# An antibody meets a RidA family protein

Let's begin with a proline. It sits on a helix of our target, a RidA family protein from Chloroflexota, offering its nonpolar ring on a surface rich in charged side chains. Facing it is our binder, an antibody Fv.

The target sequence: MEERIISRRNPPGSDSPYSRAVVYGGLVFVSGQVSLDPDTGAFRPGAFAEEAERSLRNLRAALEDAGSSMEKVLKTTVFLADMRDFPTFNEIYRRHFPKDRPARSCIAAKELPFGAKVEIEAVAAV

The starting design: VH: QVQLQQSGPELEKPGASVKISCKASGYTFTDHNINWVKQSHGKSLEWIGLIDPDYGMASYNQKFRGKATLTVDKSSSTAYMDLLSLTSEDSAVYFCARPDDLSLADAYWGSGTPVTVSS VL: DIELTQSPAIMSASPGEKVTMTCSASSSVFAMHWYQQKSGTSPKRWIYDTSKLASGVPGRFSGSGSGNSYSLTISSVEAEDDATYYCQQTDDLPYTFGSGTKVEIK

The two are predicted to dock like this:
């Protein structure tokens, strides 16, 4: 019987109706990450580049807390508030995936939670 | 050493087109976007747009949509800007520039390509 | 578009004087960048992310500000500081520059 491992590493004062990450069958499924303060859970609005960097750092933290790493990511899904930011996102993103690039989908959404400029989720190996 | 080597001065007639090149060296061309900036004689700097050299995807200042087209050739590490339907208002110096890992502020600039449109 | 208004457009200073120039943004921004340009040359990154000096920039230069108001200060001007200084925002597309402050050293 395979056990589903749930990692709920939400910041203090956060009560989300979903898991931060779920581990099952040698895979990690990480919820979409936005520019939340890692200590408080409050959304930290910023310029596009600041929100992208923070969202990617939050993704790294969620992966590591689940026993994975950015280097083990297989697939990312990226949601942008504006597709005009795609070139800037790519420049930032490849600093976080400098070697073996994961598969990726990237779309523009009408709106994101908190008015975020970027949200990113991932599937990784353990 | 990072370098952005731009093509030489252009003298053109109204209605012509021109293609400006920006050859990058000293870094991995696909790692950084290339920005293009216009400076009219005695005037401020205007951001034209930028291009992701890996995907070839550009974002434009609305003012320059239909006027400028940004492209790259990855095999030669060269970015290009085409200016269409030239008028005297297009007479300017055109720069390419790229950021670094520290900031979106452009750390490296080409020497500029003067374009003169004469009647 | 975020409009950047620089003031003053032109200023004169004698060596050793303190000068301050401002850059006002039409919408709040998180950071401001500054470039120095001497006549006939390309702009040079001078101050980035509001207060960080680019490599090789003398310590007499400083940047400060937040929100809608940013400044560049030279604590004691020198002859080599004769140039035009441009602010830039990269918070939102299109990126925009200020109109410049020309500093003339007497």
């Amino acid at each position: 019987m395979e056990e589903r491992i749930i990692s709920r590493r939400n910041p203090p004062g956060s009560d989300s109706p979903y898991s931060r990450a779920v581990v099952y069958g040698g895979l990690v499924f990480v919820s979409g990450q936005v520019s939340l303060d890692p200590d408080t859970g409050a959304f930290r609005p910023g310029a596009f580049a600041e929100e992208a960097e923070r969202s990617l750092r939050n993704l790294r933290a969620a992966l590591e807390d689940a026993g994975s790493s950015m280097e083990k990511v297989l697939k990312t899904t990226v949601f942008l508030a504006d597709m005009r930011d795609f070139p800037t996102f790519n420049e930032i993103y490849r600093r976080h995936f400098p070697k073996d690039r994961p598969a990726r989908s990237c779309i523009a959404a009408k709106e994101l939670p908190f008015g975020a400029k970027v949200e990113i989720e991932a599937v990784a190996a353990v | 050493q990072v370098q952005l080597q731009q093509s030489g001065p252009e003298l053109e007639k109204p209605g012509a087109s021109v293609k400006i090149s920006c050859k990058a060296s000293g870094y991995t061309f696909t790692d950084h976007n290339i920005n293009w900036v216009k400076q009219s004689h005695g005037k401020s700097l205007e951001w034209i747009g930028l291009i992701d050299p890996d995907y070839g995807m550009a974002s434009y200042n609305q003012k320059f949509r239909g006027k400028a087209t940004l492209t790259v050739d990855k095999s030669s590490s060269t970015a290009y800007m085409d200016l269409l339907s030239l008028t005297s208002e297009d007479s300017a110096v055109y720069f390419c520039a790229r950021p670094d890992d520290l900031s979106l502020a452009d750390a490296y600039w080409g020497s500029g390509t003067p374009v003169t449109v004469s009647s | 578009d975020i409009e950047l208004t620089q003031s003053p457009a032109i200023m004169s200073a004698s060596p050793g004087e303190k000068v301050t120039m401002t850059c006002s943004a039409s919408s709040s921004v998180f950071a401001m960048h500054w470039y120095q340009q001497k006549s006939g040359t390309s702009p040079k990154r001078w101050i980035y992310d509001t207060s960080k000096l680019a490599s090789g920039v003398p310590g007499r230069f400083s940047g400060s500000g937040s929100g809608n108001s940013y400044s560049l200060t030279i604590s004691s001007v020198e002859a080599e500081d004769d140039a035009t200084y441009y602010c830039q925002q990269t918070d939102d597309l299109p990126y925009t520059f200020g109109s410049g402050t020309k500093v003339e050293i007497k």

Every structure and binding outcome here is a computational estimate, and none has been measured. Numbering runs sequentially along each chain, without an antibody numbering scheme. I call the binder's residues heavy or light; all others belong to the target.

Our proline is Pro87, and heavy Asn33, heavy Leu50 and heavy Asp52 gather around it. Nearby, the heavy chain covers hydrophobic Met83 and Phe86 and makes polar contacts with Asn90, Glu91 and Arg94. The light chain meets Ala47, Glu50, Arg84 and Thr88. Each candidate is built on the current lead and compared with it, beginning with this design.

## 1. Heavy N33R

Against the target, the heavy N33R variant is predicted to perform far worse than the current lead. In CDR-H1, heavy Asn33 rests against Pro87 and hydrogen-bonds to that residue's backbone, while its own backbone bonds to Glu91. With arginine, no reliable arrangement of the complex emerges. I suspect the long, charged side chain cannot fit so close to the helix. We keep asparagine.

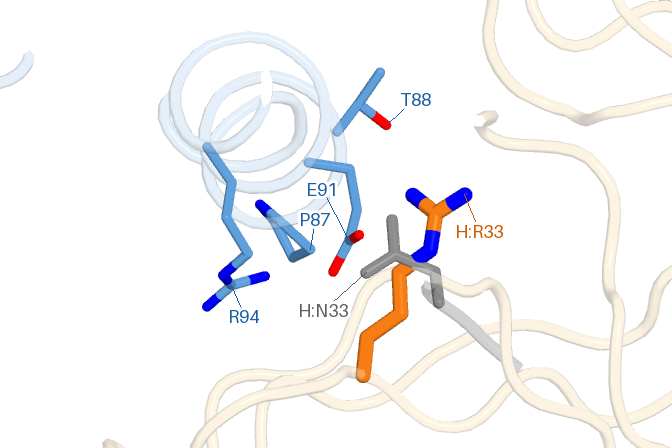
Heavy N33R, with the old side chain in gray, the new one in orange, and target Pro87, Thr88, Glu91 and Arg94 in blue. Only one of the repeated predictions is pictured each time, with dashes for its possible hydrogen bonds; the text counts only contacts that most of the models share.

## 2. Heavy M57F/L102K

For predicted binding, heavy M57F/L102K is beneficial. Heavy Met57, in CDR-H2, lies against Met83 and Phe86; phenylalanine keeps both partners and also reaches Pro87. In CDR-H3, heavy Leu102 has no consistent contact, and the lysine only grazes Arg95. An aromatic ring covering more of the hydrophobic patch is a tempting explanation, but the mutations arrive together, so neither earns the credit alone. Both go forward.

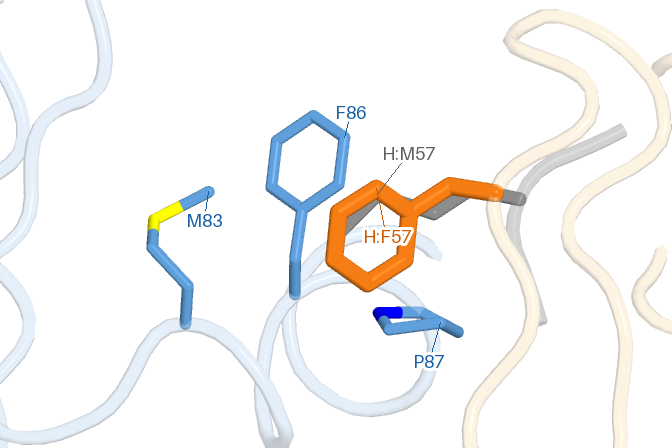
Heavy M57F beside target Met83, Phe86 and Pro87.

## 3. Heavy H32Y

Here we examine heavy H32Y, and modelled binding is diminished by it. Heavy His32, in CDR-H1, both touches Glu91 and hydrogen-bonds to it. Tyrosine stays in contact but loses the bond. Around that same glutamate, heavy Asn33 gains packing and heavy Pro99 loses it. Histidine probably places a donor where the carboxylate can use it, which the longer tyrosine cannot. Histidine stays.

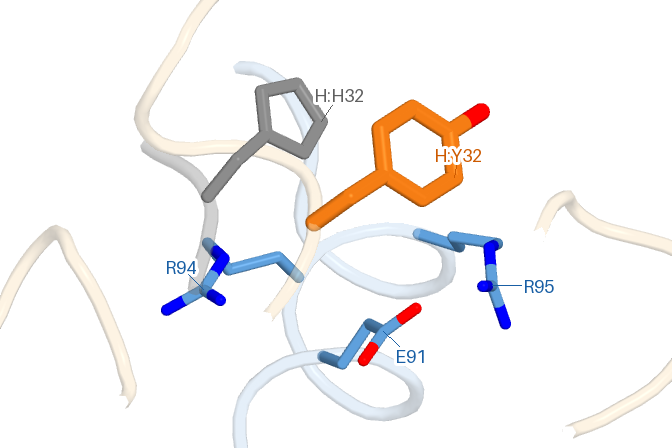
Heavy H32Y with target Glu91, Arg94 and Arg95.

## 4. Heavy N33L

The heavy N33L variant is expected to perform on par with the current lead. Leucine gives up asparagine's contacts with Pro87, but keeps the backbone bond to Glu91 and lies against that residue. Elsewhere, heavy Leu104 shifts from Ile92 to Ala49 and Thr88, and light CDR-L3 loses contacts with Ala47 and Ala49. Set beside arginine, this suggests that modest size matters more here than the side-chain hydrogen bond. The lead is unchanged.

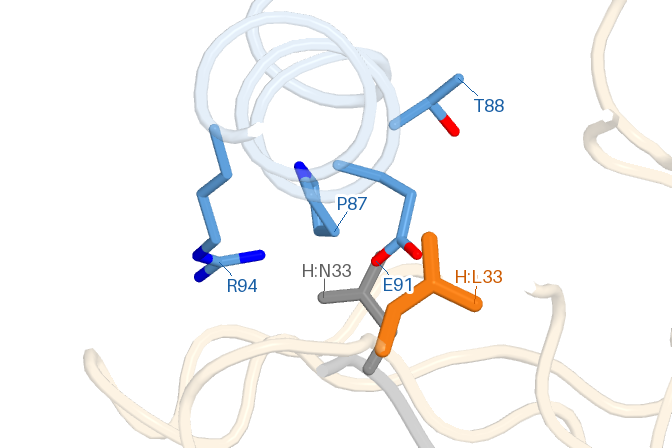
Heavy N33L among target Pro87, Thr88, Glu91 and Arg94.

## 5. Heavy S59L

For computed binding, heavy S59L is severely detrimental. Heavy Ser59, in CDR-H2, hydrogen-bonds to the backbone of Arg84. Leucine has no hydroxyl to offer and needs more room, and either could matter so near the target's main chain. This candidate cannot be placed with confidence, so that remains an inference. We leave it behind.

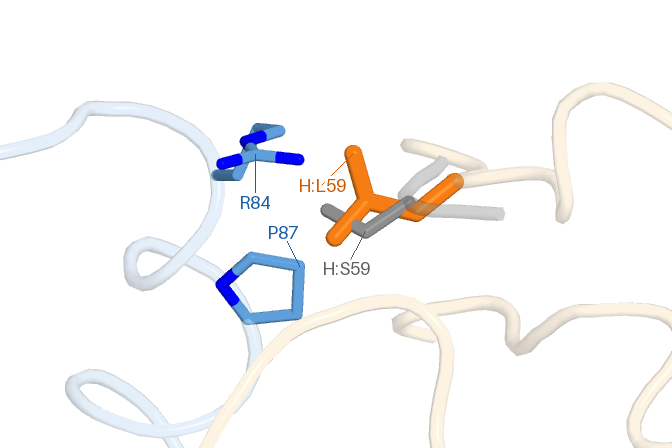
Heavy S59L near target Arg84 and Pro87.

## 6. Heavy L104Q/light F30R

Next we examine heavy L104Q/light F30R, and predicted binding falls sharply. In the current lead, heavy Leu104 of CDR-H3 nestles against Glu91 and Ile92, while light Phe30 of CDR-L1 leans on Glu50. Both nonpolar side chains become polar. You might expect arginine to welcome a glutamate, but there is no dependable structure to show such a pairing or to assign blame. Neither mutation is kept.

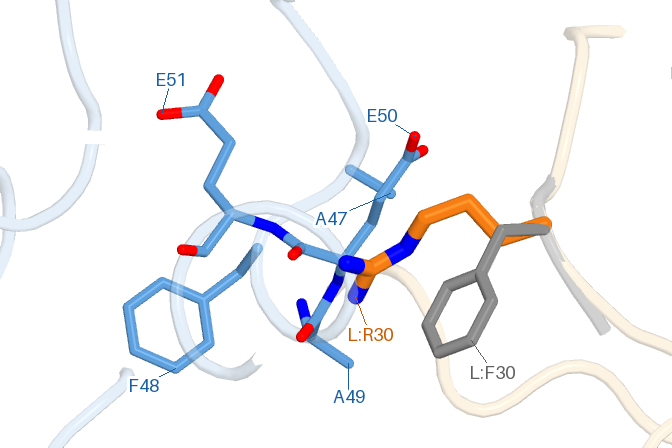
Light F30R, laid onto the earlier design's pose, with target Ala47, Phe48, Ala49, Glu50 and Glu51.

## 7. Light L93E

The light L93E variant is predicted to perform far worse than the current lead. Light Leu93, in CDR-L3, lies along Arg84. Glutamate does too, but forms no salt bridge and brings its negative charge close to Asp85. Heavy Ser59 also loses its bond to Arg84, and contacts around Arg94 and Arg101 rearrange. Repulsion is a likely contributor, so check an arginine's neighbours before offering it an acid. We discard this one.

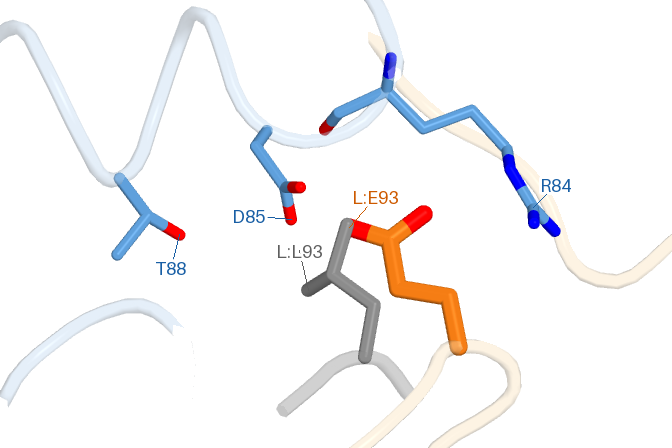
Light L93E with target Arg84, Asp85 and Thr88.

## 8. Light F30M

For modelled binding, light F30M is neutral. Methionine takes over phenylalanine's contact with Glu50. Meanwhile, heavy Asn33 gains a hydrogen bond to Glu91, and light Asp91 comes near the similarly charged Glu50. Apparently a flexible nonpolar side chain serves here about as well as a ring. The lead retains phenylalanine.

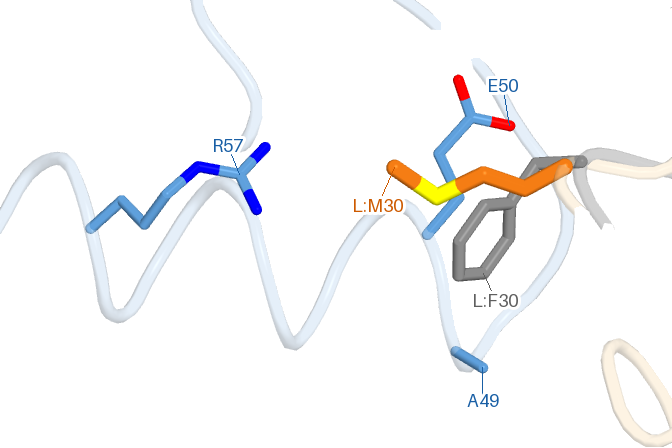
Light F30M beside target Ala49, Glu50 and Arg57.

## 9. Heavy L104P/light F30N

Now consider heavy L104P/light F30N. Expected binding is greatly diminished by it. Again we replace the leucine against Glu91 and Ile92 and the ring against Glu50, and again no trustworthy complex results. Proline may distort the heavy loop, and asparagine offers less nonpolar surface, but we cannot separate those effects. The pair is dropped.

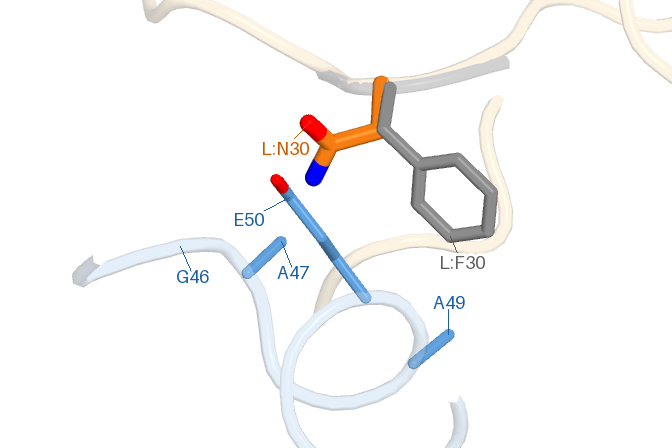
Light F30N, superimposed on the earlier design's pose, with target Gly46, Ala47, Ala49 and Glu50.

## 10. Light L93I

Against the target, the light L93I variant is computed to perform better than the current lead. Isoleucine rests on Arg84 just as leucine does, bringing no charge toward Asp85, and heavy Asp52 picks up packing against Asn90. Branching closer to the backbone may improve the fit, although the contacts do not really explain the gain. We carry isoleucine forward.

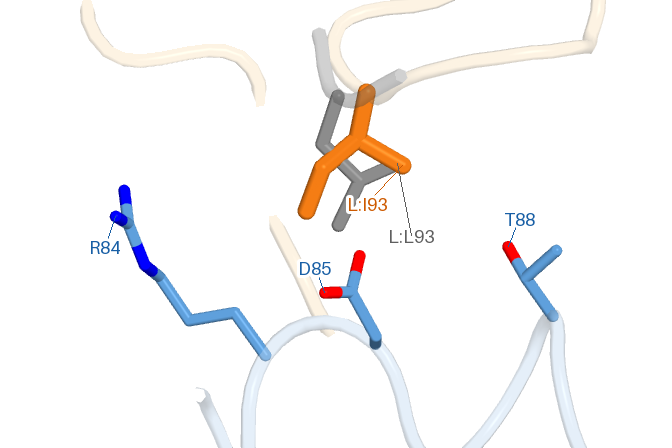
Light L93I alongside target Arg84, Asp85 and Thr88.

## 11. Heavy D52A/L104G

For predicted binding, heavy D52A/L104G is strongly detrimental. Heavy Asp52, in CDR-H2, touches Pro87, hydrogen-bonds to Asn90 and forms a salt bridge with Arg94. Alanine can supply neither polar interaction, while glycine at heavy 104 removes the side chain that meets Glu91 and Ile92. The candidate's placement is uncertain, and either loss could be responsible. We keep both original residues.

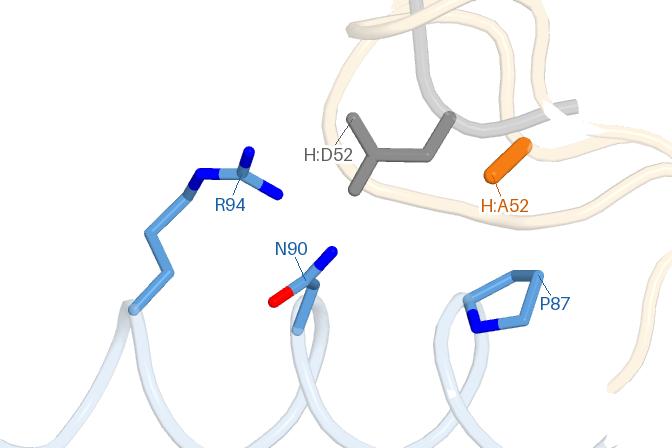
Heavy D52A with target Pro87, Asn90 and Arg94.

## 12. Heavy S59Y

Here we take heavy S59Y, and computed binding drops steeply. Tyrosine has a hydroxyl, but carries it much farther out than the serine that bonds to Arg84's backbone. As with leucine, we get no convincing complex. Since chemically different large residues fare alike, I infer that space is tight here. Serine remains.

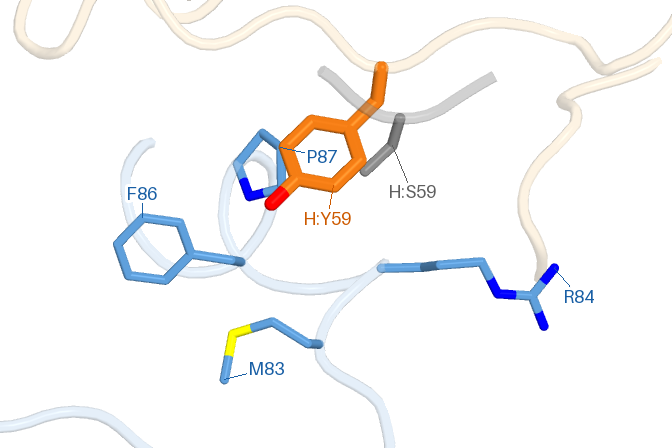
Heavy S59Y among target Met83, Arg84, Phe86 and Pro87.

## 13. Light D91Y

The light D91Y variant is expected to perform far worse than the current lead. Light Asp91, in CDR-L3, touches Ala47, and its backbone hydrogen-bonds to the backbones of Phe48 and Ala49. Tyrosine preserves only the Ala47 contact. Farther away, heavy Tyr55 loses its bond to Arg104, and heavy Leu104 parts from Ile92. The bulky ring plausibly holds the two main chains apart and shifts the interface. We set it aside.

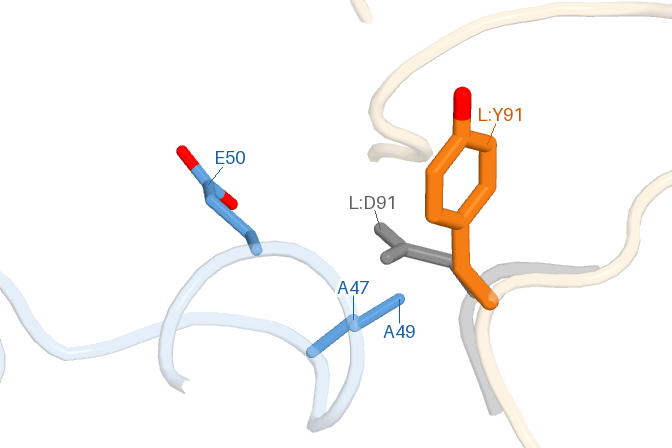
Light D91Y near target Ala47, Ala49 and Glu50.

## 14. Heavy K102D/light D92S

For modelled binding, heavy K102D/light D92S is neutral. Heavy 102 only brushes Arg95, whichever charge it carries. Light Asp92 sits against Ala47 and hydrogen-bonds to the backbone of Phe48, whereas serine scarcely reaches either. Some heavy-chain packing against Asn90 and Glu91 also disappears. Both positions look tolerant, unless opposing effects cancel. The lead stays as it is.

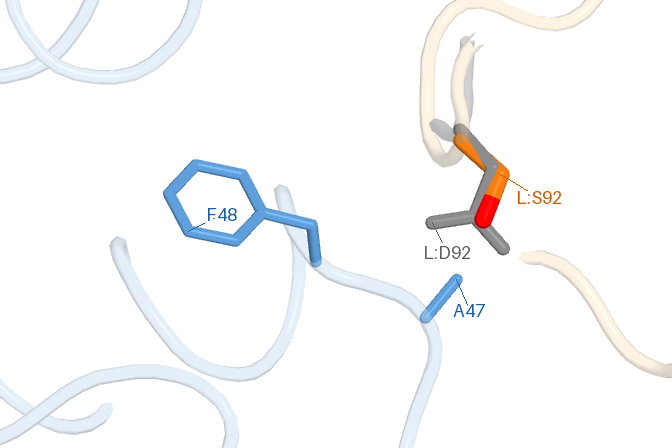
Light D92S beside target Ala47 and Phe48.

## 15. Light D91G

Now we examine light D91G, and predicted binding is enhanced by it. Glycine gives up aspartate's contact with Ala47 but preserves the backbone bonds to Phe48 and Ala49. Light Phe30 now also reaches Glu53, while heavy Asp52 loses its packing against Asn90. Recall that tyrosine breaks those backbone bonds: the main chain seems to be what counts. Glycine may ease its approach and also removes a negative charge near Glu50. This becomes the current lead.

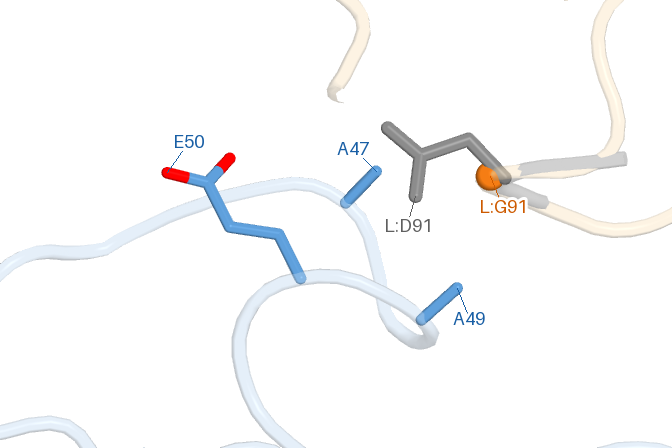
Light D91G with target Ala47, Ala49 and Glu50.

## 16. Heavy Y55F

The heavy Y55F variant is computed to perform on par with the current lead. Heavy Tyr55, in CDR-H2, sets its ring against Phe86 and hydrogen-bonds to Arg104. Phenylalanine keeps the ring contact and loses the bond. That bond apparently adds little, perhaps because water can satisfy the arginine equally well. We stay with tyrosine.

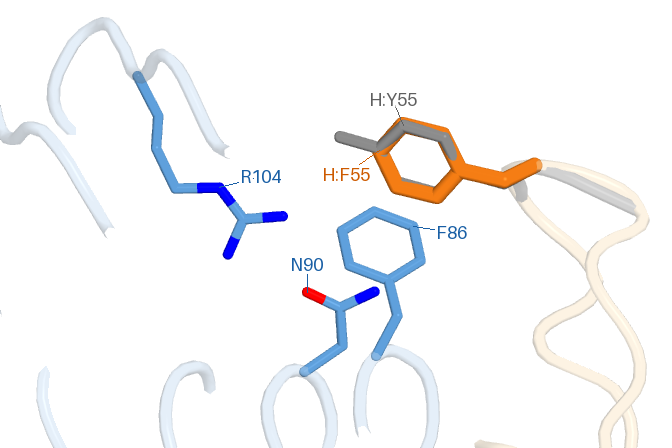
Heavy Y55F alongside target Phe86, Asn90 and Arg104.

## 17. Heavy N33F/L50F

For expected binding, heavy N33F/L50F is highly detrimental. In the current lead, heavy Asn33 engages Pro87, Glu91 and Arg94, and heavy Leu50 of CDR-H2 also presses on Pro87. With both enlarged, no credible binding arrangement appears. Crowding around the proline would fit what we saw with arginine and leucine at heavy 33, though either ring could be the cause. Neither is adopted.

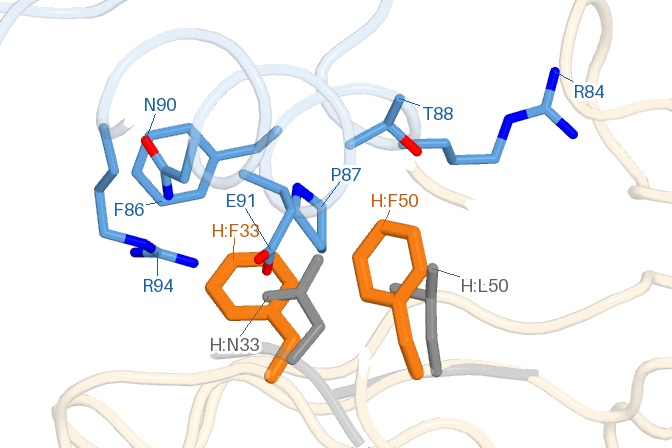
Heavy N33F/L50F, laid onto the earlier design's pose, with target residues including Phe86, Pro87, Glu91 and Arg94.

## What this target wants

Our best design combines heavy M57F/L102K with light D91G/L93I. It is predicted to bind far better than the starting design, and its interface is modelled with confidence.

Its sequence: VH: QVQLQQSGPELEKPGASVKISCKASGYTFTDHNINWVKQSHGKSLEWIGLIDPDYGFASYNQKFRGKATLTVDKSSSTAYMDLLSLTSEDSAVYFCARPDDKSLADAYWGSGTPVTVSS VL: DIELTQSPAIMSASPGEKVTMTCSASSSVFAMHWYQQKSGTSPKRWIYDTSKLASGVPGRFSGSGSGNSYSLTISSVEAEDDATYYCQQTGDIPYTFGSGTKVEIK

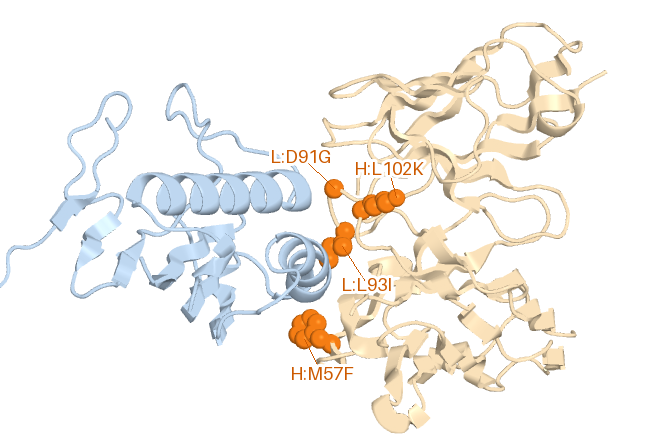
The whole final complex, with the target in pale blue, the binder in pale orange and side chains that differ from the start as orange spheres.

So let's return to Pro87. Around it, the predictions favor compact residues: asparagine or leucine at heavy 33, and serine at heavy 59 to reach the backbone of Arg84. Over Met83 and Phe86 they favor nonpolar cover, with a ring at heavy 55 whose hydroxyl is optional. Phenylalanine at heavy 57 suits this picture, although its gain comes paired with heavy L102K.

Farther along the helix, the favored design offers heavy His32 as a hydrogen-bond partner for Glu91. It also retains heavy Asp52 against Asn90 and Arg94, heavy Leu50 on the proline and heavy Leu104 against Ile92, though none of those three is tested alone.

On the light chain, the predictions favor isoleucine at 93 against Arg84, and glycine at 91 with its backbone bonded to Phe48 and Ala49. Phenylalanine or methionine will do at light 30. What they steer us away from is bulk at heavy 33, heavy 59 and light 91, the loss of heavy His32's hydrogen bond, and a negative charge beside the target's Asp85.